Side-chain replacements in an antibody Fv modelled against a bacterial DUF1491 domain-containing protein

Target, a bacterial DUF1491 domain-containing protein: MFMMSEPRLKTDIWIRAQIRLCDINFIPAVVTRRGDSDAGQVLINLNRLNGTFELFARTSTLDGTPAWRSVTGGNPMDEKAALTFIEREANVDPDIWVLEIEDRDRKYQLDGPVIV

Starting Fv, with heavy (HC) and light (LC) chains each numbered sequentially: VH: EVQLLESGGGLVQPGGSLRLSCAASGFTISSYTMSWVRQAPGKGLEWVSSIDRDGGRTYYADSVKGRFTISRDNSKNTLYLQMNSLRAEDTAVYYCARLGPYGSRGEGGLDVWGQGTTVTVSS VL: QAVLTQPASLSASPGASASLTCTLRSGYNVGNYNIYWYQQKPGSPPQYLLRYSIDGDKQQGSGVPSRFSGSKDASANAGILLISGLQSEDEADYYCMIVGINFLVFGGGTKLTVL

Co-folded model of the target and the binder:
Amino acid sequence: MFMMSEPRLKTDIWIRAQIRLCDINFIPAVVTRRGDSDAGQVLINLNRLNGTFELFARTSTLDGTPAWRSVTGGNPMDEKAALTFIEREANVDPDIWVLEIEDRDRKYQLDGPVIV
Amino acid sequence: EVQLLESGGGLVQPGGSLRLSCAASGFTISSYTMSWVRQAPGKGLEWVSSIDRDGGRTYYADSVKGRFTISRDNSKNTLYLQMNSLRAEDTAVYYCARLGPYGSRGEGGLDVWGQGTTVTVSS
Amino acid sequence: QAVLTQPASLSASPGASASLTCTLRSGYNVGNYNIYWYQQKPGSPPQYLLRYSIDGDKQQGSGVPSRFSGSKDASANAGILLISGLQSEDEADYYCMIVGINFLVFGGGTKLTVL
């Protein structure tokens, strides 16, 4: 059996890289919640700038393939629903990060597959 | 040589219960997500259930949720499926299978299967 | 509606090639899933053949001949199993499978007849 041996990117470094990529592409991005800098879990909050939001959680498949899960299965949320979900997740796991990205034009691409 | 061997199948009346076992040899199940897959006579493969390496998370197809319980005893290198409230549509060959982790060299998907054990649910 | 759809049957001549498709339902993007393939002969358990991954990485199962190969057709939202140089022993049922966050799912299977 082989185990994954390559080091993962620390979460704070990964977050900074995403912000830089957004900046290069003129996409405003801001950390709205700081988590554990080494291994904090990540929520991406896509603000569509029309009153709706889409939340994505970093996850994996049963076989361990890295992936992103749409929190609502592709259905947009209003701001209240998004904030309520984030608060509940933070109560369960205080180490989570939240990165809000203002992405009216759907230019931001997650760095892995979005699965249902 | 890696092998999986199921046992515990048989004839049971609707509403009855049955416990399947799967003994592994040639590898330690503690390193793998383990799964049950069934096949009704003349039909295709249907995933039933999976359990992660330490038993902390279990997963079920909607068709069996609430009636079947997957478990493992890593010290005995054995996987189990407790089947309650059995129905005629549960009649199938039940296979035990190992789920290889993605990114592991030489392993992936359901890469080791047992011979299967037959469960028949009939009045 | 089935998550994975496979044709029920396919026939091809010895020495020819067979292309078996596995189409994902709307809402599933083939580019986002590893596609696993299995062979099953009558009276036997399924046998792992190969995986075609996200990003095109490939894995052949132990002892599986190189004439079996996988690919994806993004425009059809489908995984493809190609069997070249068909032999009589390739006559079998073939299943595709994908792995999600909390499930595995198989296609309905294709019966390949070698005539």

All structures and binding outcomes were computed predictions, not measurements.

Candidate 1 combined HC p.Arg53Tyr with LC p.Ile101Val and p.Asn102Thr. LC Ile101 had rested against target Thr59, Arg69 and Ile115, LC Asn102 had grazed target Leu62, and HC Arg53 had lacked a steady contact. The variant was a far weaker predicted hit than the starting design, which remained the baseline. It could not be placed reliably on the target, so contacts did not explain the loss.

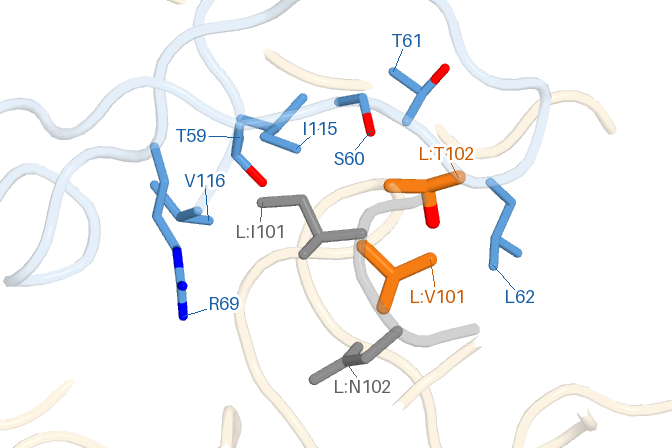
LC p.Ile101Val and p.Asn102Thr near target Thr59, Leu62, Arg69 and Ile115, with old side chains gray, new ones orange and target residues blue. In every panel, a dashed line is a polar contact in that particular model; the text goes by what most predictions agree on, which may be fewer bonds.

Candidate 2 carried LC p.Asn34His, p.Phe103Tyr and p.Leu104Ile. LC Asn34 had hydrogen-bonded to target Thr65, LC Phe103 had brushed target Leu62 and Val116, and LC Leu104 had packed against that leucine. Predicted binding showed a large gain, and this design became the baseline. LC His34 kept the hydrogen bond and added packing on target Thr65, which HC Tyr102 ceased to pack against. LC Tyr103 bonded to the backbone of target Val116, and LC Ile104 still met target Leu62. The imidazole ring and added hydroxyl plausibly helped, although neither was tested alone.

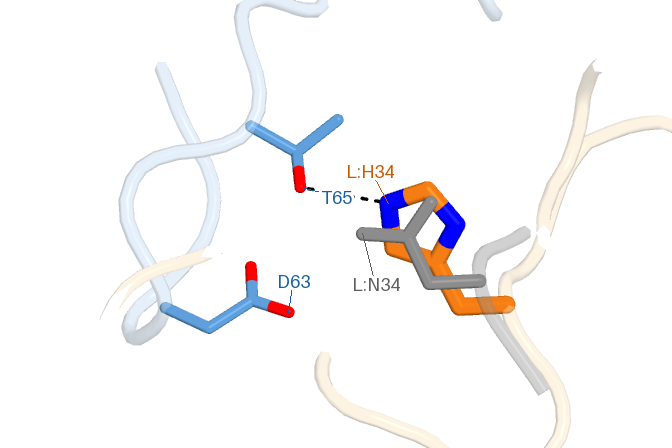
LC p.Asn34His beside target Asp63 and Thr65.

Candidate 3 introduced HC p.Thr33Leu, HC p.Tyr102Gly and LC p.Tyr103Asn. HC Thr33 had grazed target Leu62, HC Tyr102 had held target Asp63 through packing and a backbone-to-backbone hydrogen bond, and LC Tyr103 had bonded to target Val116. The modelled interaction lost much strength against the baseline, and no dependable pose emerged. Removing two tyrosines may have cost both packing surface and hydrogen-bonding reach.

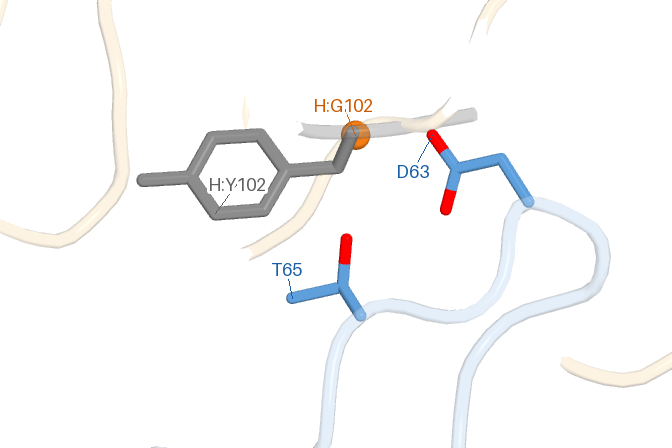
HC p.Tyr102Gly beside target Asp63 and Thr65.

Candidate 4 paired LC p.Tyr28Ile with LC p.Gly100Pro. The tyrosine had lain against target Val116, and the glycine had shared a backbone hydrogen bond with target Leu62. Engagement was predicted to fade sharply, and the binding arrangement was uncertain. Proline lacks an amide hydrogen and restricts backbone angles, so it may have disrupted that bond, though loss of the aromatic ring could also have mattered.

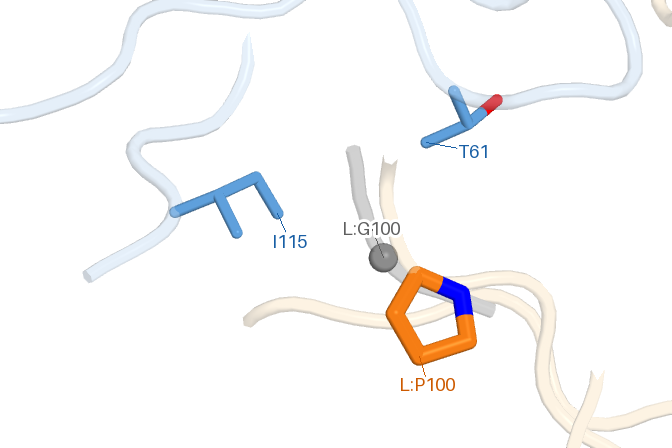
LC p.Gly100Pro near target Thr61 and Ile115.

Candidate 5 comprised HC p.Leu99Arg, HC p.Tyr102Ser and LC p.Tyr103Val. HC Leu99 had packed against target Leu62 and Asp63, while the two tyrosines had engaged target Asp63 and Val116, respectively. Computed binding was far lower than the baseline's, with no reliable pose. A charged group beside target Leu62 and the removal of two rings were both plausible causes.

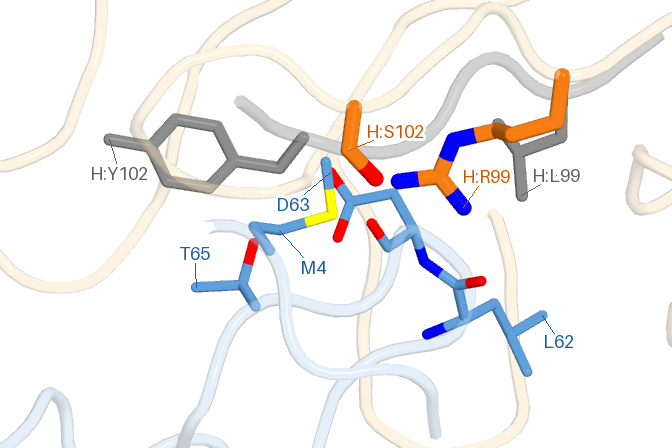
HC p.Tyr102Ser and p.Leu99Arg, laid onto the baseline pose, with target Met4, Leu62, Asp63 and Thr65.

Candidate 6 joined HC p.Leu99Pro, at the leucine contacting target Leu62 and Asp63, to LC p.Gly27Thr, at a glycine skimming target Val116. Binding was expected to be much weaker than the baseline's. New contacts could not be assigned with confidence, but proline may have removed hydrophobic packing and distorted CDR-H3.

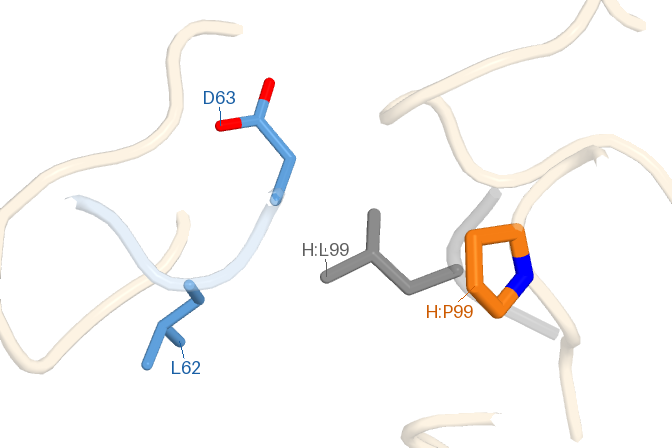
HC p.Leu99Pro, laid onto the baseline pose, with target Leu62 and Asp63.

Candidate 7 contained HC p.Thr33Asn, HC p.Arg53Lys and LC p.Val99Arg. The HC residues had lightly touched target Leu62 and Phe2, respectively, whereas LC Val99 had packed against target Leu62 and Asp63. This was a much weaker predicted hit than the baseline. The Fv adopted a different pose, with HC Lys53 hydrogen-bonded to target Ser60 and neither other new residue in steady contact. Arginine was probably too long and polar for the valine's site.

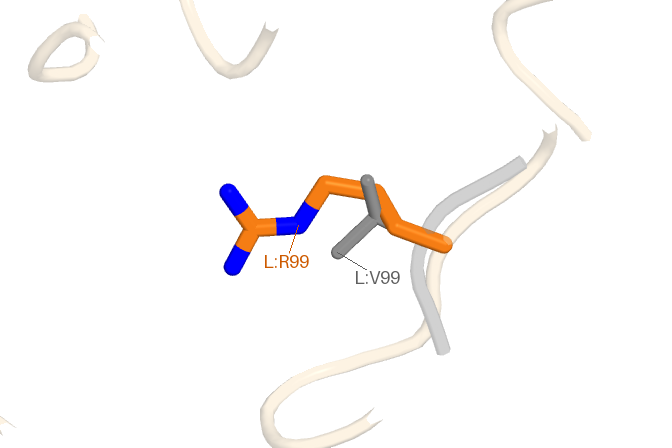
LC p.Val99Arg, with the baseline binder laid onto the candidate's pose.

Candidate 8 combined HC p.Arg53Phe and LC p.Ile104Met. The arginine had grazed target Phe2, and the isoleucine had pressed against target Leu62. The computed result was a large loss of binding relative to the baseline. LC Met104 still packed against target Leu62 and HC Phe53 had no steady partner, so the contacts offered little explanation.

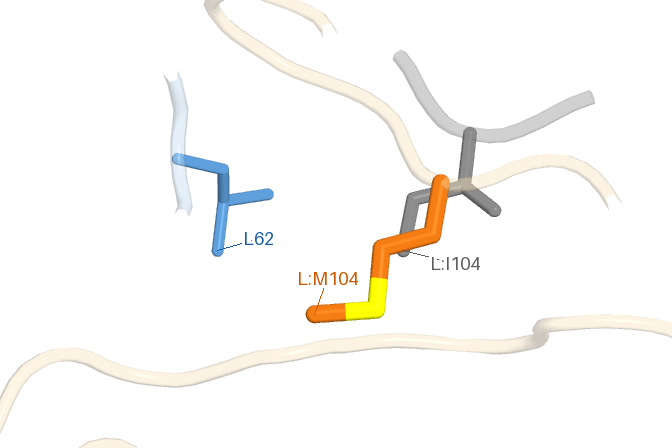
LC p.Ile104Met beside target Leu62.

Candidate 9 carried HC p.Tyr59Phe and p.Ser104Lys. The tyrosine had packed against target Leu62, while the serine had made no consistent contact. The predicted interaction roughly kept the strength of the baseline, and neither replacement was carried forward. HC Phe59 preserved the packing and HC Lys104 found no steady partner, suggesting that the ring at HC 59 mattered more than its hydroxyl.

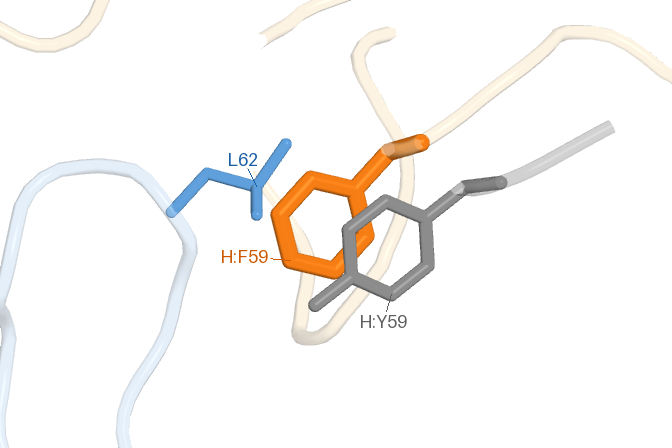
HC p.Tyr59Phe beside target Leu62.

Candidate 10 paired HC p.Ser104Leu, at that same serine, with LC p.Gly100Arg, at the glycine bonded to the backbone of target Leu62. Modelled engagement faded markedly. LC Arg100 retained that bond and added one to the backbone of target Val116, but LC Tyr103 lost its own bond there and LC Ile104 lost its packing on target Leu62. The arginine appeared to gain its contact by displacing its neighbours.

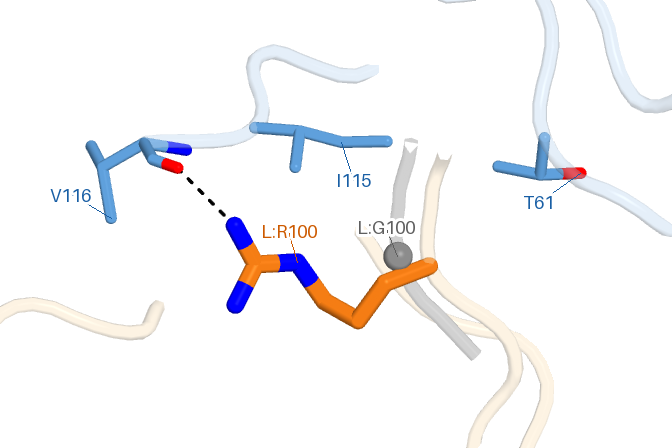
LC p.Gly100Arg near target Thr61, Ile115 and Val116.

Candidate 11 introduced HC p.Gly103Asn and LC p.Asn102Asp, at residues that had only brushed target Met4 and Leu62, respectively. Predicted binding was higher, and both replacements entered the baseline. HC Asn103 made no steady contact and LC Asp102 still just grazed target Leu62, so their own contacts did not explain the gain. An indirect effect on loop shape was possible, since HC Tyr102 now lay along target Gly64, Thr65 and Pro66.

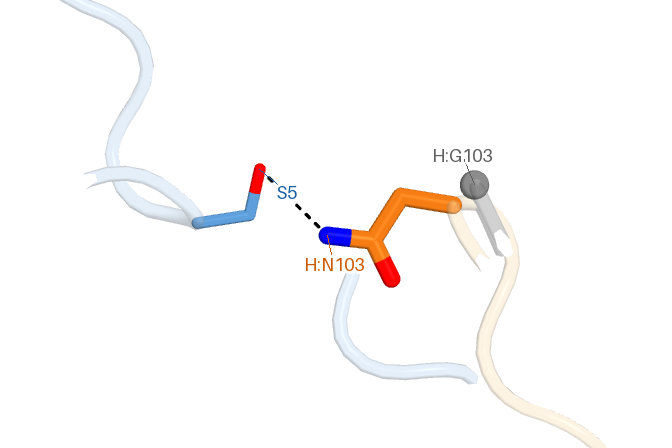
HC p.Gly103Asn near target Ser5.

Candidate 12 comprised the reversion HC p.Asn103Gly with LC p.Ile101Val and p.Asp102Thr. Of the old residues, only LC Ile101 had made substantial contacts, with target Thr59, Arg69 and Ile115. Binding was expected to be weaker than the new baseline's. LC Val101 reached the same partners, LC Thr102 grazed target Leu62, and HC Gly103 had no steady contact. The loss could have reflected valine's smaller surface or the removal of both preceding replacements.

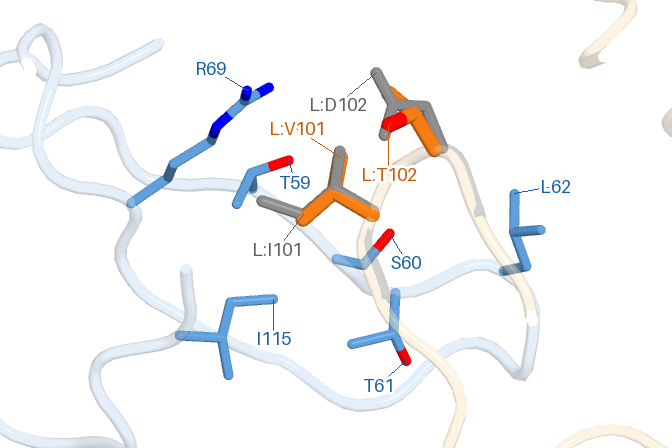
LC p.Ile101Val and p.Asp102Thr near target Thr59, Leu62, Arg69 and Ile115.

Candidate 13 contained HC p.Ser50Pro, p.Tyr59Phe and p.Tyr102His. HC Ser50 had skimmed target Leu62 and HC Tyr59 had packed against it, while HC Tyr102 had bonded to target Asp63 and covered target Gly64 to Pro66. The variant was a far weaker predicted hit than the baseline. HC Pro50 and Phe59 preserved their contacts, but HC His102 scarcely reached target Asp63, and LC Ile104 lost its packing on target Leu62. The smaller ring, or proline strain within CDR-H2, may have loosened the fit.

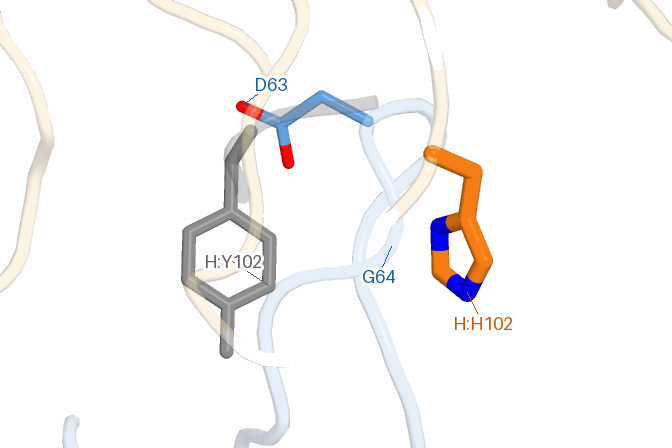
HC p.Tyr102His near target Asp63 and Gly64, with the baseline binder laid onto the candidate's pose.

Candidate 14 combined HC p.Glu107Pro and p.Asp111Asn, at two CDR-H3 residues without steady target contacts. Predicted binding showed a large loss relative to the baseline, and the complex could not be modelled confidently. These acids may have supported the loop's conformation, or proline may have been incompatible with it.

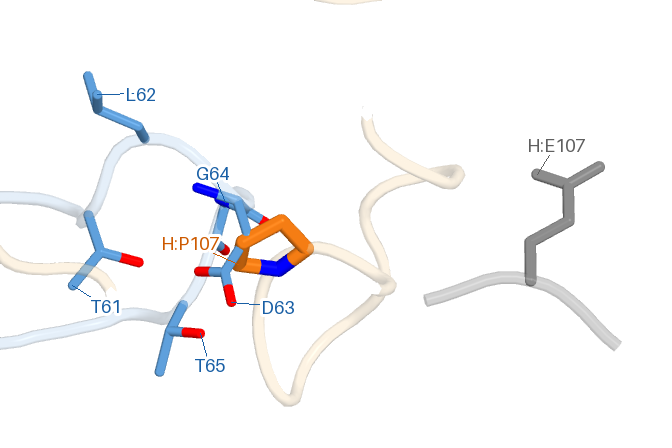
HC p.Glu107Pro, laid onto the baseline pose, with target Thr61 to Thr65.

Candidate 15 carried HC p.Tyr59Phe, LC p.Tyr36Glu and LC p.Ile54Val. HC Tyr59 had packed against target Leu62, LC Tyr36 had hydrogen-bonded to target Asp63, and LC Ile54 had rested on target Pro113. The computed interaction lost considerable strength against the baseline. Both packing contacts survived, but LC Glu36 placed a negative charge near target Asp63. Exchanging a hydrogen bond for repulsion was the likeliest cause, particularly as HC Phe59 had appeared tolerable in candidate 9.

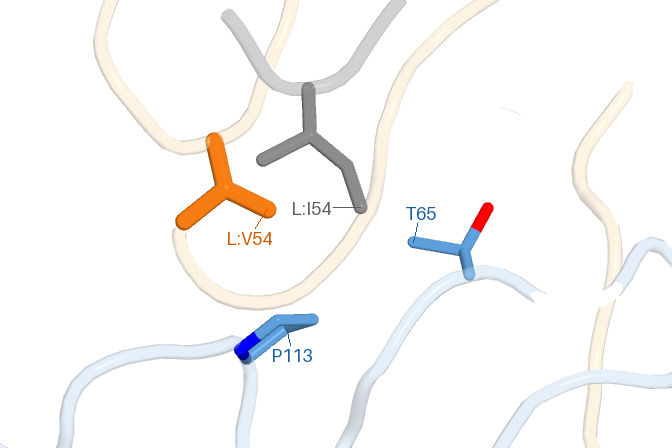
LC p.Ile54Val near target Thr65 and Pro113.

Candidate 16 introduced HC p.Pro101Ser, LC p.Tyr28Phe and LC p.His34Gln. The proline had grazed target Asp63, the tyrosine had lain against target Val116, and the histidine had both packed against and bonded to target Thr65. Engagement was predicted to fall well below the baseline's. HC Ser101 and LC Phe28 kept their contacts, whereas LC Gln34 hardly reached target Thr65. This pointed to the histidine's importance, without excluding effects of the other replacements.

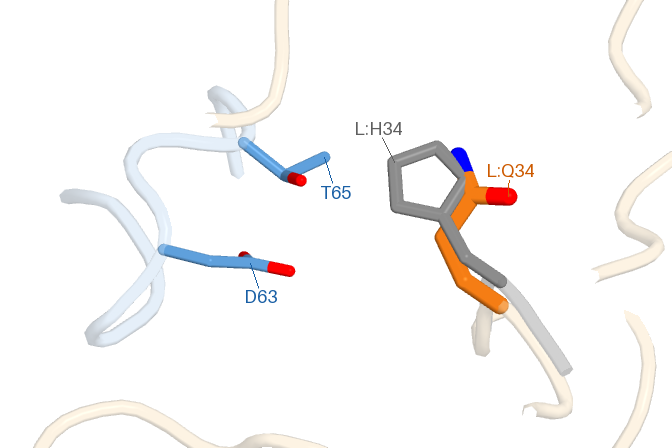
LC p.His34Gln beside target Asp63 and Thr65.

The best design overall was candidate 11, carrying HC p.Gly103Asn and LC p.Asn34His, p.Asn102Asp, p.Phe103Tyr and p.Leu104Ile. Its predicted binding was far stronger than the starting design's, and its interface was modelled with moderate confidence.

Its sequence was: VH: EVQLLESGGGLVQPGGSLRLSCAASGFTISSYTMSWVRQAPGKGLEWVSSIDRDGGRTYYADSVKGRFTISRDNSKNTLYLQMNSLRAEDTAVYYCARLGPYNSRGEGGLDVWGQGTTVTVSS VL: QAVLTQPASLSASPGASASLTCTLRSGYNVGNYHIYWYQQKPGSPPQYLLRYSIDGDKQQGSGVPSRFSGSKDASANAGILLISGLQSEDEADYYCMIVGIDYIVFGGGTKLTVL

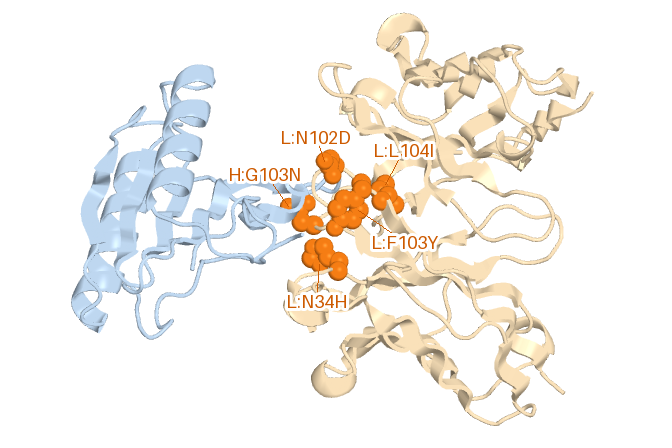
The whole final complex, with the target pale blue, the binder pale orange and side chains differing from the start as orange spheres.

Overall, the predictions favored a binder that gripped two target loop segments, Leu62 to Asp63 and Pro113 to Val116. Around target Leu62, they favored an aromatic ring at HC 59, aliphatic side chains at HC 99, LC 99 and LC 104, and glycine at LC 100 for backbone pairing. Target Asp63 and nearby Thr65 were best served by tyrosines at HC 102 and LC 36 and histidine at LC 34. Along the C-terminal segment, the preferred design packed with LC Tyr28, Ile54 and Ile101 and hydrogen-bonded to the target backbone through LC Asn32, Tyr33 and Tyr103.

The predictions disfavored arginine in the cluster around target Leu62, an acid facing target Asp63, smaller residues at HC 102 or LC 103, and new prolines in the binding loops. Because every candidate combined replacements, each single-position preference remained an inference.